Reading a binder interface: variants against a flavodoxin-like protein

The target is a flavodoxin-like domain-containing protein from Lactobacillaceae, and the sequence shown may be one domain of it. Proteins with this fold commonly bind a flavin cofactor. The binder is a 92-residue minibinder. Structures and binding effects alike are computed with a model, not measured, so whether any design really binds is unknown.

Target sequence: MSEKTLIVYYSWSGTTTRMAKLLQKITESKLEEIKVSADTFSNDMNKTSEIANQQIASGDLPEVNKISKLDDYDLILVGSPVWSGQVATPIRSFLKQVGDFNGKIAQFHTSAGSDDKYEADFEKLLNGLKVNPGLGMTSGDLSNEKSATAKLSNWIQELN
Starting binder sequence: MSEEVLDAVKQLRGLDAAVVARLRAAVRDERAALKILAENTGFVFEESDGKLTLYGRDSAGNRVEVFSNDGDAPPEDYVSFLRDIIDELAKP

Backbone model:
């Protein structure tokens, strides 16, 4: 019996999208992009980072599209860039939609290279739900698609 | 830091303390820091179309992209990663 998988992700400039699309090829799963309104962030990453930091500090997270029927899936792969060691704010908003999900959740992420605090931040947002091992990559890792695909495939096998 | 990147950076440990100090002082200027690294280690710095890239070699001699500034991350995250690289190079 095949495990039914959903891939949910947010990407600001497309690096996380590249990782999500490789996962889609490996798993043949449904891919759902988390989107925010056009005026949520800037086209300048410095300003975007400032906005995201303020969103976290105030607790006023951005509105995102709703992903329906999460309970139809056995595994949800949740993808985000790492912003200042933390889950990006659109994915923080999505995680509030998850509720009492009974399947497996695992995170993937893209970073500048330092990601040692990301897993702990992600786990806090799920407030006691079991979180399975995650996987992080940089744009450099993803530029070697053969190696990236091998690592992603091994990670997916580990989750089953 | 991935196993491949760490393997490549470990090859160049024991960096001179004066160079480490220069790197730490320059770390918020990515181009300057990468040039200092390329001048004082076996890393190779490349710049193309606004992308800054640093290449090293792992223990088997394969080229590894150790750092690049193109991604979904804010500028301070790249500074943080450069500090991690510098700290690893400073180890004996």
């Amino acid at each position: 019996m095949s495990e039914k998988t959903l891939i949910v992700y947010y990407s600001w400039s497309g690096t996380t999208t590249r990782m999500a699309k490789l996962l889609q090829k490996i798993t043949e799963s449904k891919l759902e992009e988390i989107k925010v309104s056009a005026d949520t962030f800037s086209n300048d990453m410095n300003k975007t980072s400032e906005i995201a930091n303020q969103q976290i500090a105030s607790g006023d997270l951005p509105e995102v599209n709703k992903i329906s029927k999460l309970d139809d899936y056995d595994l949800i792969l949740v993808g985000s860039p790492v912003w200042s060691g933390q889950v990006a704010t659109p994915i923080r908003s999505f995680l509030k939609q998850v509720g009492d999900f009974n399947g497996k959740i695992a995170q993937f992420h893209t970073s500048a290279g330092s990601d040692d605090k990301y897993e702990a931040d992600f786990e806090k947002l799920l407030n006691g739900l079991k979180v399975n091992p995650g996987l992080g990559m940089t744009s450099g890792d993803l530029s070697n698609e053969k190696s990236a695909t091998a690592k992603l495939s091994n990670w997916i096998q580990e989750l089953n | 830091m991935s196993e491949e990147v760490l393997d490549a950076v470990k090859q160049l440990r024991g960096l001179d303390a004066a160079v480490v100090a220069r790197l730490r002082a320059a770390v918020r200027d990515e181009r300057a820091a990468l040039k200092i690294l390329a001048e004082n280690t076996g890393f190779v710095f490349e710049e193309s179309d606004g992308k800054l890239t640093l290449y090293g070699r792992d223990s088997a001699g394969n080229r590894v992209e150790v750092f690049s500034n193109d991604g979904d991350a804010p500028p301070e995250d790249y500074v943080s990663f450069l500090r991690d690289i510098i700290d690893e190079l400073a180890k004996p």

The target site is built mostly from loops and helix ends. It offers many small polar residues (Ser11, Ser13, Thr15, Thr16, Ser49, Ser84, Ser114), a few greasy or aromatic ones (Met45, Trp83, Ala112), and a positive charge at Lys151. The binder meets it mainly with a loop, residues 70 to 74, and the helix that follows. Each variant below is made from the best design so far, which at first is the starting design.

Problem: Does changing aspartate 70 to glutamate, aspartate 72 to serine and aspartate 77 to glutamate leave the binder's affinity intact? In the binder, Asp70 hydrogen-bonds to target Ser139, Asp72 reaches a network around target Ser11 to Thr16, and Asp77 bonds to the backbone of target Ser84.

Solution: No, affinity is predicted to drop sharply, and the starting design stays the best so far. The model settles on no reliable arrangement, so new contacts cannot be read. Serine's shorter, uncharged side chain may serve the Asp72 network poorly, but the three edits cannot be separated.

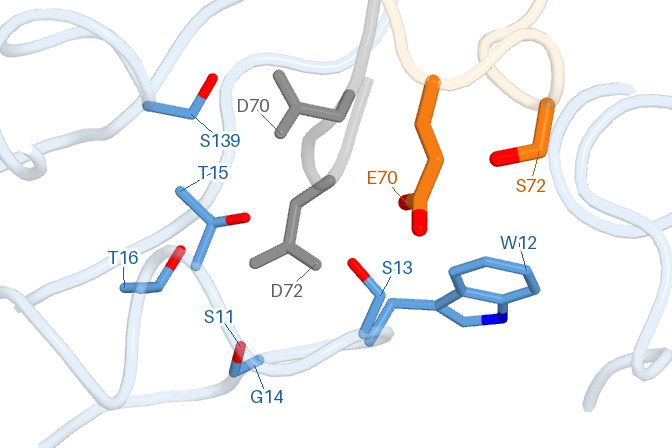
Aspartate 72 to serine and aspartate 70 to glutamate, laid onto the earlier pose, with old side chains gray, new ones orange and target residues Ser11 to Thr16 and Ser139 blue. In every panel, a dashed line is a polar contact in that particular model; a bond that most other predictions lack is treated as absent in the text.

Problem: Tell me what glutamate 4 to proline, alanine 73 to isoleucine and proline 74 to lysine do to affinity for the target. Binder Glu4 forms a salt bridge with target Lys151, Ala73 rests on target Ala112, and Pro74 packs against target Met45, Ser49 and Trp83.

Solution: They lower it greatly, by prediction, and the best design so far is unchanged. No dependable pose emerges. Proline has no charge to pair with Lys151, which may be part of the loss; the other two edits may matter as much.

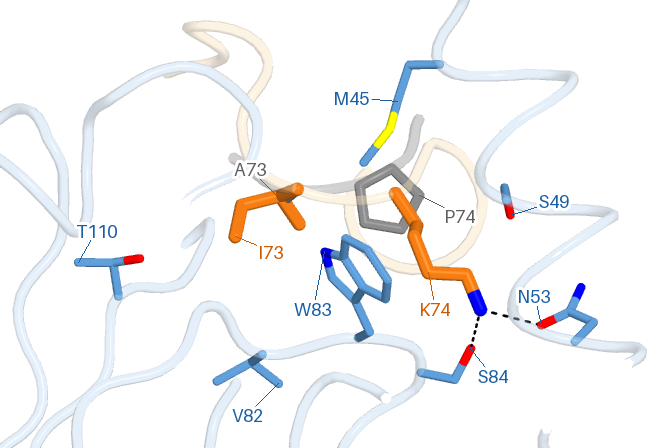
Proline 74 to lysine and alanine 73 to isoleucine, near target residues Met45, Ser49, Trp83 and Ser84.

Problem: Might the variant with proline 74 to lysine, aspartate 77 to serine and phenylalanine 81 to histidine be expected to bind the target more poorly? Pro74 and Asp77 touch the target as before, while binder Phe81 packs on target Ala112, Gly113 and Ser114.

Solution: Yes, much poorer binding is expected, and the best design so far stands. The predicted complex is too uncertain to show what replaces the old contacts. Lysine brings a positive charge to a spot where proline packed on greasy Met45 and Trp83, a possible cause among three.

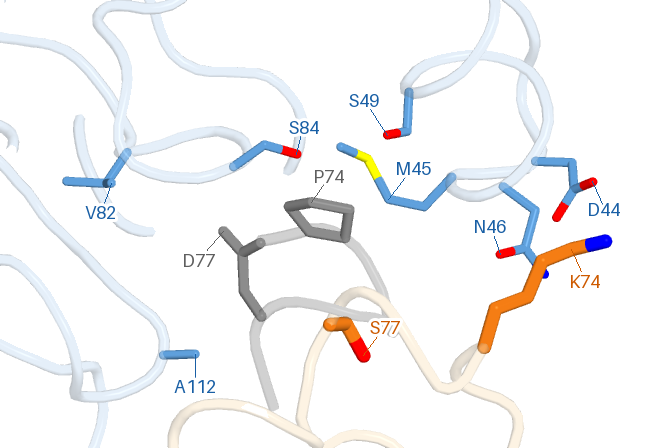
Proline 74 to lysine and aspartate 77 to serine, laid onto the earlier pose, near target residues Met45, Asn46, Ser49 and Ser84.

Problem: Does a variant with glutamate 4 to glutamine, glutamate 65 to aspartate and aspartate 77 to glutamate keep its affinity? Glu4 holds target Lys151, Glu65 on a binder strand only grazes target Gly140 and Ser143, and Asp77 bonds to the backbone of target Ser84.

Solution: No, affinity is predicted to fall a long way, and the variant is not carried forward. Here the pose can be read. Glu77 keeps Ser84 and adds the backbone of Gly85, but Gln4 has no steady contact, and the binder's Gly71 and Asp72 lose some of theirs. Uncharged glutamine cannot form the salt bridge, a likely but unproven contributor.

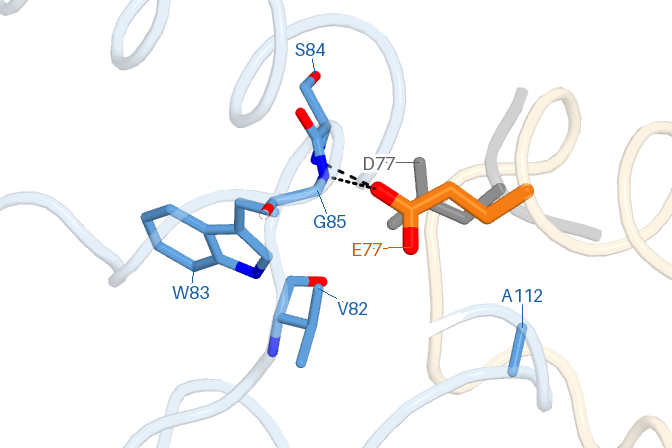
Aspartate 77 to glutamate, with target residues Trp83, Ser84 and Gly85 nearby.

Problem: Tell me what aspartate 77 to leucine, on its own, does to affinity. The aspartate sits on the binder's interface helix and hydrogen-bonds to the backbone of target Ser84.

Solution: It lowers it, and by a large margin in the prediction; the best design so far remains. No trustworthy pose is found. Leucine's side chain cannot hydrogen-bond, which probably leaves Ser84's backbone unsatisfied.

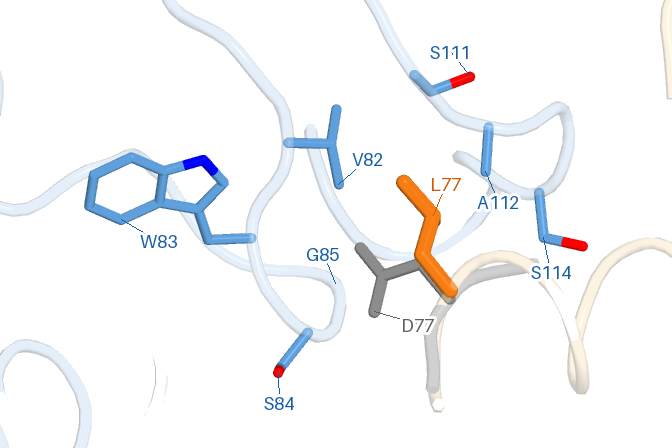
Aspartate 77 to leucine, laid onto the earlier pose, beside target residues Trp83, Ser84 and Gly85.

Problem: Might glutamate 4 to glutamine, aspartate 77 to threonine and phenylalanine 81 to alanine together be expected to weaken binding? The old residues supply the salt bridge to target Lys151, the bond to Ser84's backbone, and the packing on Ala112, Gly113 and Ser114.

Solution: Yes, far weaker binding is expected, and the best design so far is kept. The model gives no clear view of the new contacts. Alanine is much smaller than phenylalanine and may leave a gap, though no single edit can be blamed.

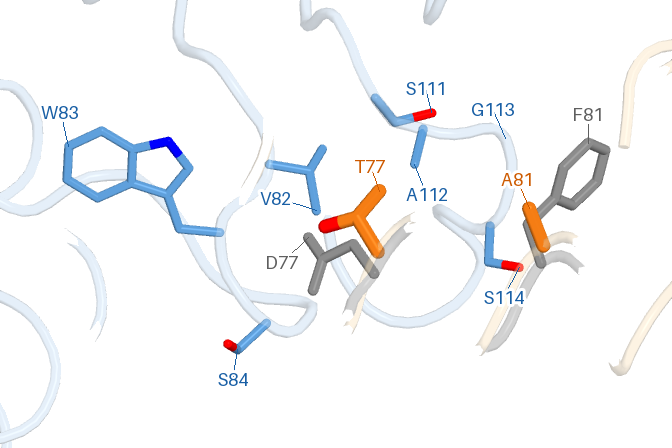
Aspartate 77 to threonine and phenylalanine 81 to alanine, laid onto the earlier pose, near target residues Ser84, Ala112, Gly113 and Ser114.

Problem: Does glutamate 76 to asparagine leave affinity intact? This binder glutamate, on the interface helix, hydrogen-bonds to target Ser49 and Ser84.

Solution: No, a large drop is predicted, and the edit is not kept. The complex is no longer placed with confidence. Asparagine can hydrogen-bond too, but it is shorter and uncharged, so it may not serve both serines.

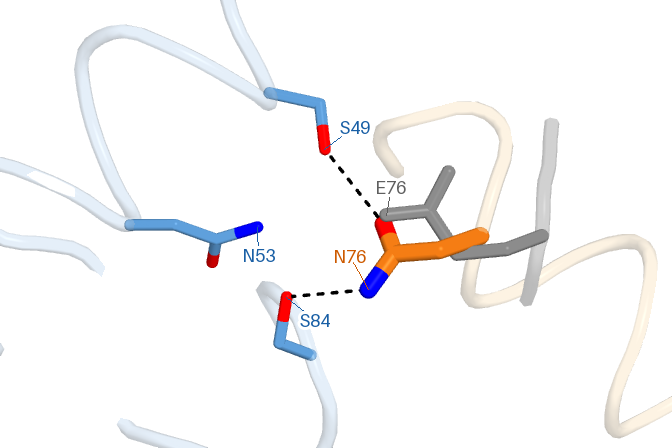
Glutamate 76 to asparagine, with target residues Ser49, Asn53 and Ser84.

Problem: Tell me what proline 74 to alanine does to affinity for the target. The proline, in the binder's loop, packs on target Met45, Ser49 and Trp83.

Solution: It raises it, by prediction, and this variant becomes the best design so far. Ala74 itself touches only Trp83. Binder Asp77, however, now packs on Trp83 and also bonds to the backbone of Gly85, while Asp72's packing shifts from Trp12 and Ser13 to Ser11. The smaller side chain may give Asp77 room to settle.

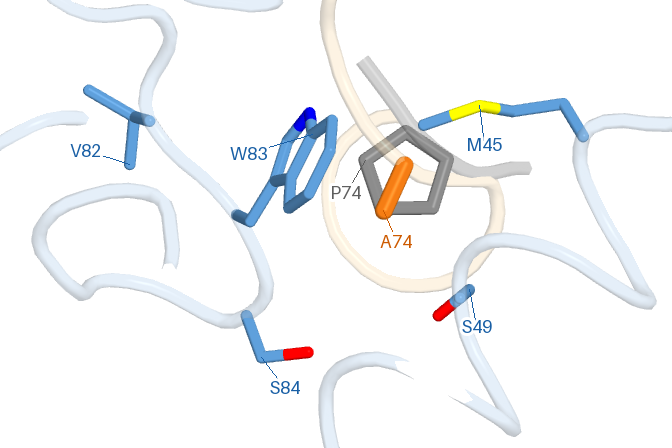
Proline 74 to alanine, near target residues Met45, Ser49, Trp83 and Ser84.

Problem: Might the aspartate 77 to isoleucine variant be expected to bind more poorly? In the new best design, Asp77 packs on target Trp83 and bonds to the backbones of Ser84 and Gly85.

Solution: Yes, much poorer binding is expected, and the alanine 74 design stays in front. No firm pose results. Like leucine, isoleucine has a side chain that cannot hydrogen-bond, which may explain the loss.

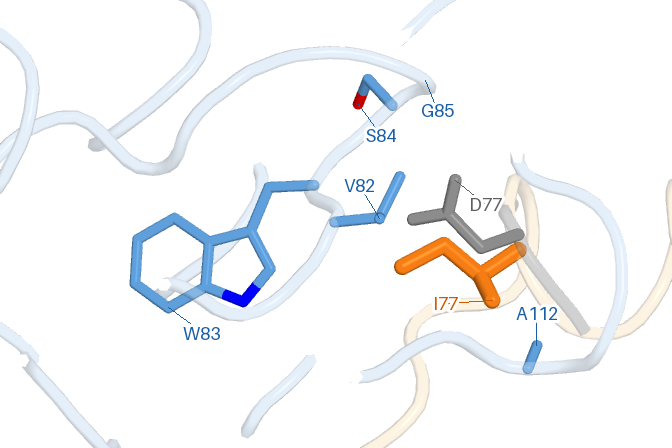
Aspartate 77 to isoleucine, laid onto the earlier pose, beside target residues Trp83, Ser84 and Gly85.

Problem: Does proline 75 to methionine preserve affinity? This proline, at the start of the binder's interface helix, packs on target Met45 and Asn46.

Solution: No, affinity is predicted to drop heavily, and the best design so far does not change. The pose is unreliable. One greasy side chain replaces another, so polarity offers no easy answer; losing proline's rigid ring is one possibility.

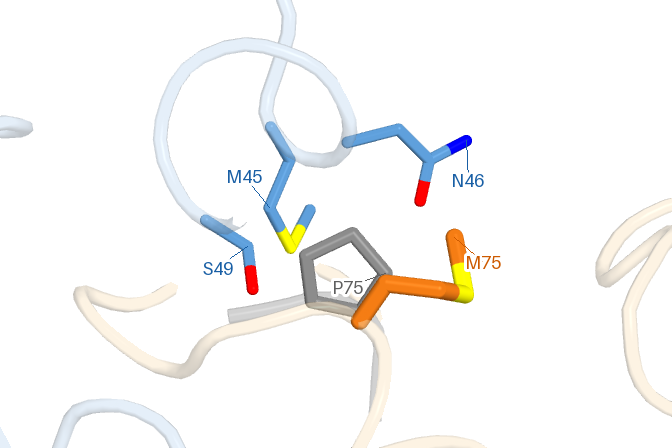
Proline 75 to methionine, with target residues Met45, Asn46 and Ser49.

Problem: Tell me what proline 75 to glutamate does at the same spot, against target Met45 and Asn46.

Solution: It lowers predicted affinity, again by a wide margin, so Pro75 is retained. The model cannot place the variant with confidence. A negative charge is a poor partner for greasy Met45, which may add to the loss of the rigid ring.

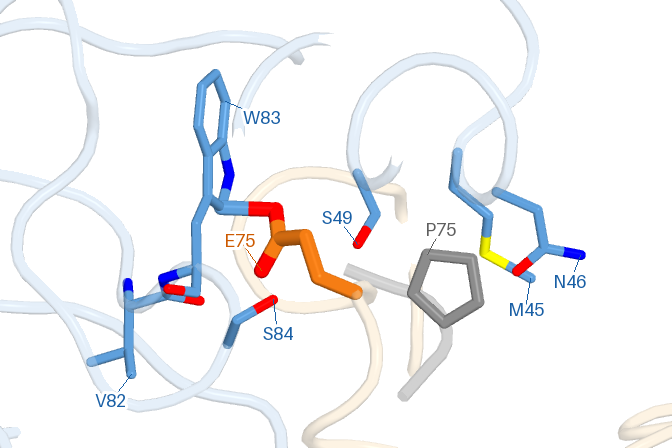
Proline 75 to glutamate, near target residues Met45, Asn46, Ser49 and Trp83.

Problem: Might glutamate 4 to proline, proline 75 to leucine and phenylalanine 81 to methionine be expected to harm binding? Their contacts are, in turn, target Lys151; Met45 and Asn46; and Ala112, Gly113 and Ser114.

Solution: Yes, severe harm is expected, and the best design so far holds its place. With no settled pose, the new contacts stay unknown. The lost charge at position 4 is a plausible factor, but the edits came together.

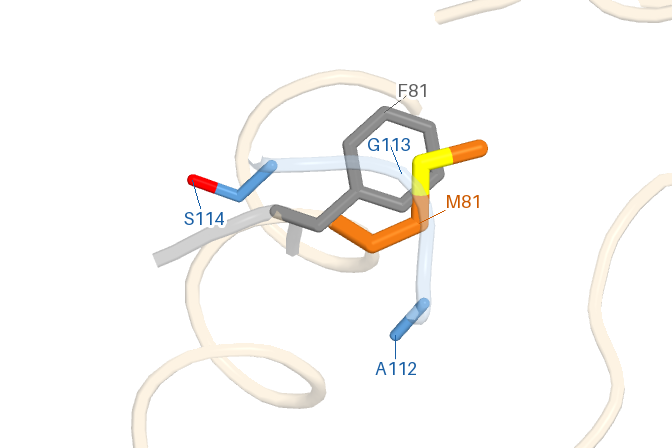
Phenylalanine 81 to methionine, with target residues Ala112, Gly113 and Ser114.

Problem: Does valine 20 to alanine leave affinity intact? Val20 lies on a binder helix and has no steady contact with the target.

Solution: Yes, affinity is predicted to be about the same, and the earlier design is kept. Ala20 makes no steady contact either, so trimming a side chain away from the interface probably matters little.

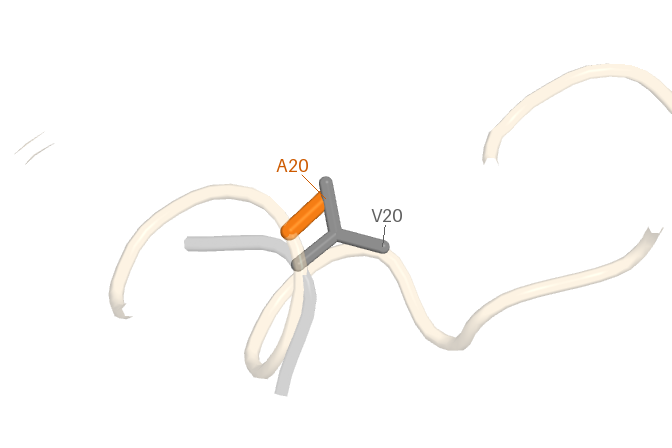
Valine 20 to alanine, with no target residue close enough to be drawn.

Problem: Tell me what aspartate 70 to glutamate, glutamate 76 to serine and aspartate 77 to proline do to affinity. Asp70 bonds to target Ser139, Glu76 to Ser49, Asn53 and Ser84, and Asp77 to the backbones of Ser84 and Gly85.

Solution: They lower it drastically, by prediction, and are not adopted. No convincing pose remains. Proline's side chain cannot replace Asp77's hydrogen bonds, and serine is short and uncharged beside glutamate; the shares of blame are unknown.

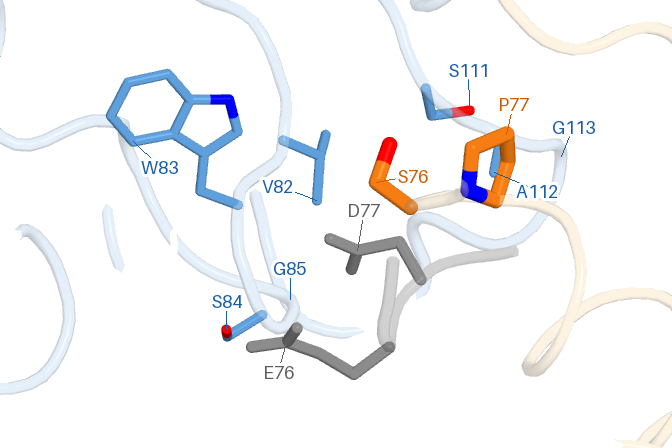
Aspartate 77 to proline and glutamate 76 to serine, laid onto the earlier pose, near target residues Trp83, Ser84, Gly85 and Ala112.

Problem: Might alanine 17 to proline, alanine 74 to leucine and phenylalanine 81 to histidine be expected to bind more poorly? Ala17 touches nothing on the target, Ala74 packs on Trp83, and Phe81 packs on Ala112, Gly113 and Ser114.

Solution: No; better binding is expected, and this variant becomes the best design so far. Leu74 packs on Ser49 and Trp83, His81 keeps Ala112 and Gly113 and hydrogen-bonds to Ser114, and binder Tyr78 gains Met45. Leucine's larger greasy surface may help, but credit cannot be divided among the edits.

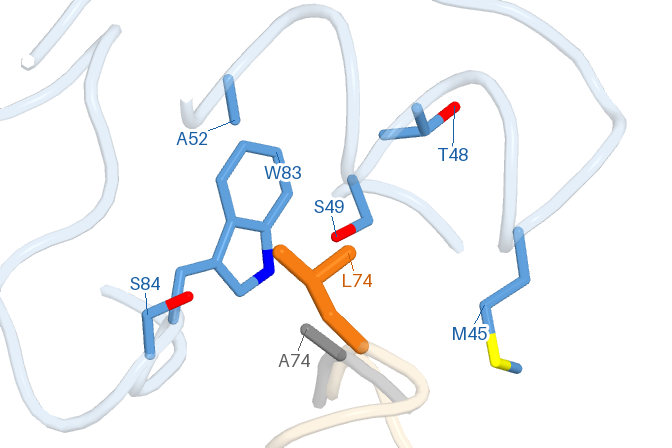
Alanine 74 to leucine, with target residues Met45, Ser49, Trp83 and Ser84.

Problem: Does leucine 74 to aspartate leave affinity intact? Leu74 packs on target Ser49 and Trp83.

Solution: No, a large drop is predicted, and leucine stays. Yet Asp74 gains contacts: it packs on Met45, Ser49 and Trp83 and hydrogen-bonds to Ser49 and Ser84. Meanwhile Glu76 loses its bonds to Ser49, Asn53 and Ser84. A second negative charge so close to Glu76 may disturb it.

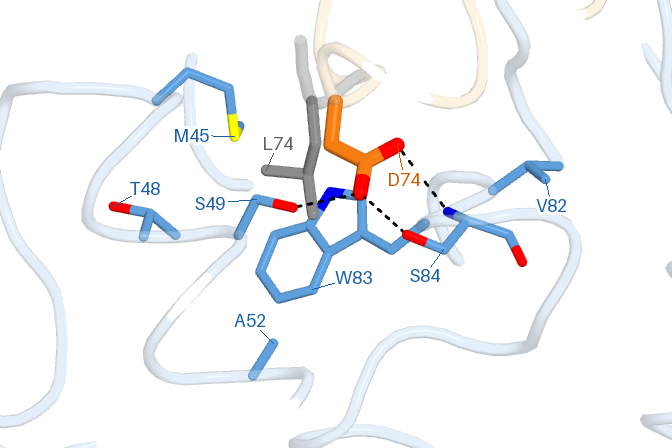
Leucine 74 to aspartate, near target residues Met45, Ser49, Trp83 and Ser84.

Problem: Tell me what serine 2 to aspartate, leucine 74 to glutamine and aspartate 77 to glutamate do to affinity. Ser2 just grazes target Gly113, Leu74 packs on Ser49 and Trp83, and Asp77 holds the backbones of Ser84 and Gly85.

Solution: They lower it strongly, by prediction, and the best design so far is untouched. The new pose is not dependable. Polar glutamine may suit Trp83 less well than leucine, though the other edits could be responsible.

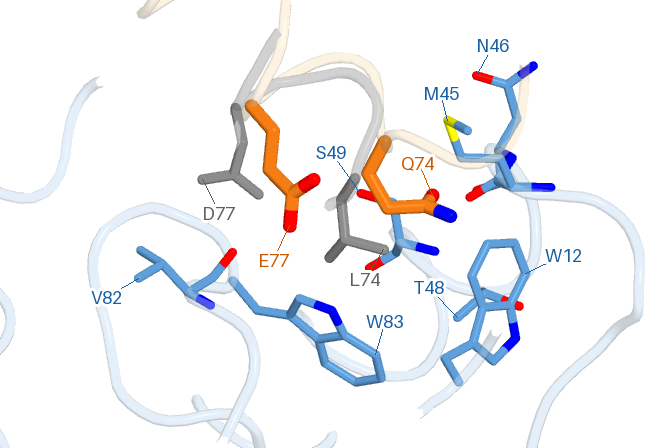
Leucine 74 to glutamine and aspartate 77 to glutamate, laid onto the earlier pose, near target residues Met45, Ser49 and Trp83.

Problem: Might proline 75 to histidine be expected to bind the target more poorly? Pro75 still packs on target Met45 and Asn46.

Solution: Yes, poorer binding is expected, and proline is kept. His75 holds Met45 but loses Asn46. Leu74 gains Thr48, while Glu76 again loses its hydrogen bonds to Ser49, Asn53 and Ser84. Without proline's rigid ring, the start of the helix may shift.

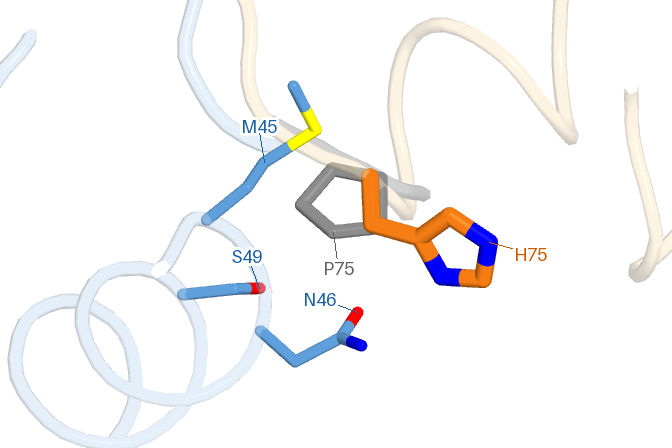
Proline 75 to histidine, with target residues Met45, Asn46 and Ser49.

The overall best is therefore the variant with proline 17, leucine 74 and histidine 81, predicted to bind far better than the starting design.

Final binder sequence: MSEEVLDAVKQLRGLDPAVVARLRAAVRDERAALKILAENTGFVFEESDGKLTLYGRDSAGNRVEVFSNDGDALPEDYVSHLRDIIDELAKP

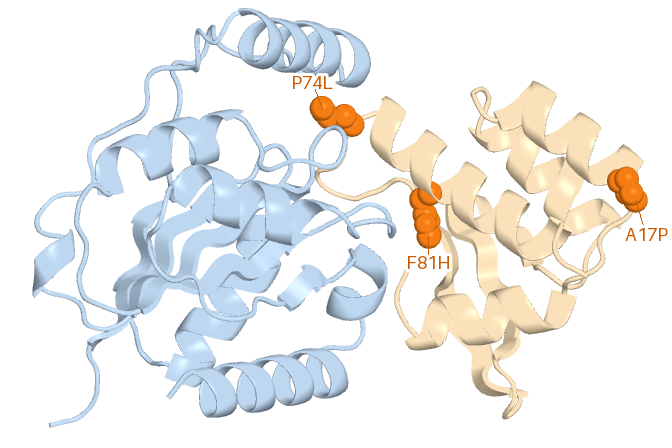
The whole final complex, target pale blue and binder pale orange, with the side chains that differ from the start as orange spheres.

What does this target want from a binder? The predictions favor an acidic loop and helix start set around a small greasy patch. Aspartate suits position 77, facing the backbones of Ser84 and Gly85: leucine and isoleucine each fail alone, and every combination that changes it falls too. Glutamate suits position 76, reaching Ser49, Asn53 and Ser84; asparagine alone is a poor substitute. Asp72 makes the densest set of contacts and Asp70 holds Ser139, but both were changed only alongside other edits, so keeping them is sensible rather than proven.

Position 74 favors a small or greasy side chain against Trp83. Alanine helps alone, leucine helps in company, and aspartate alone hurts badly; lysine and glutamine appear only in failing combinations. Position 75 favors proline over all four replacements, though leucine was never tried alone. At position 81, histidine is acceptable in the best design, while alanine and methionine remain unresolved. Glu4 is worth keeping opposite Lys151, with the same caution. Above all, the predictions advise against adding charge at 74 or removing it at 76 and 77, and against judging an edit by its own contacts alone, since its neighbors may lose theirs.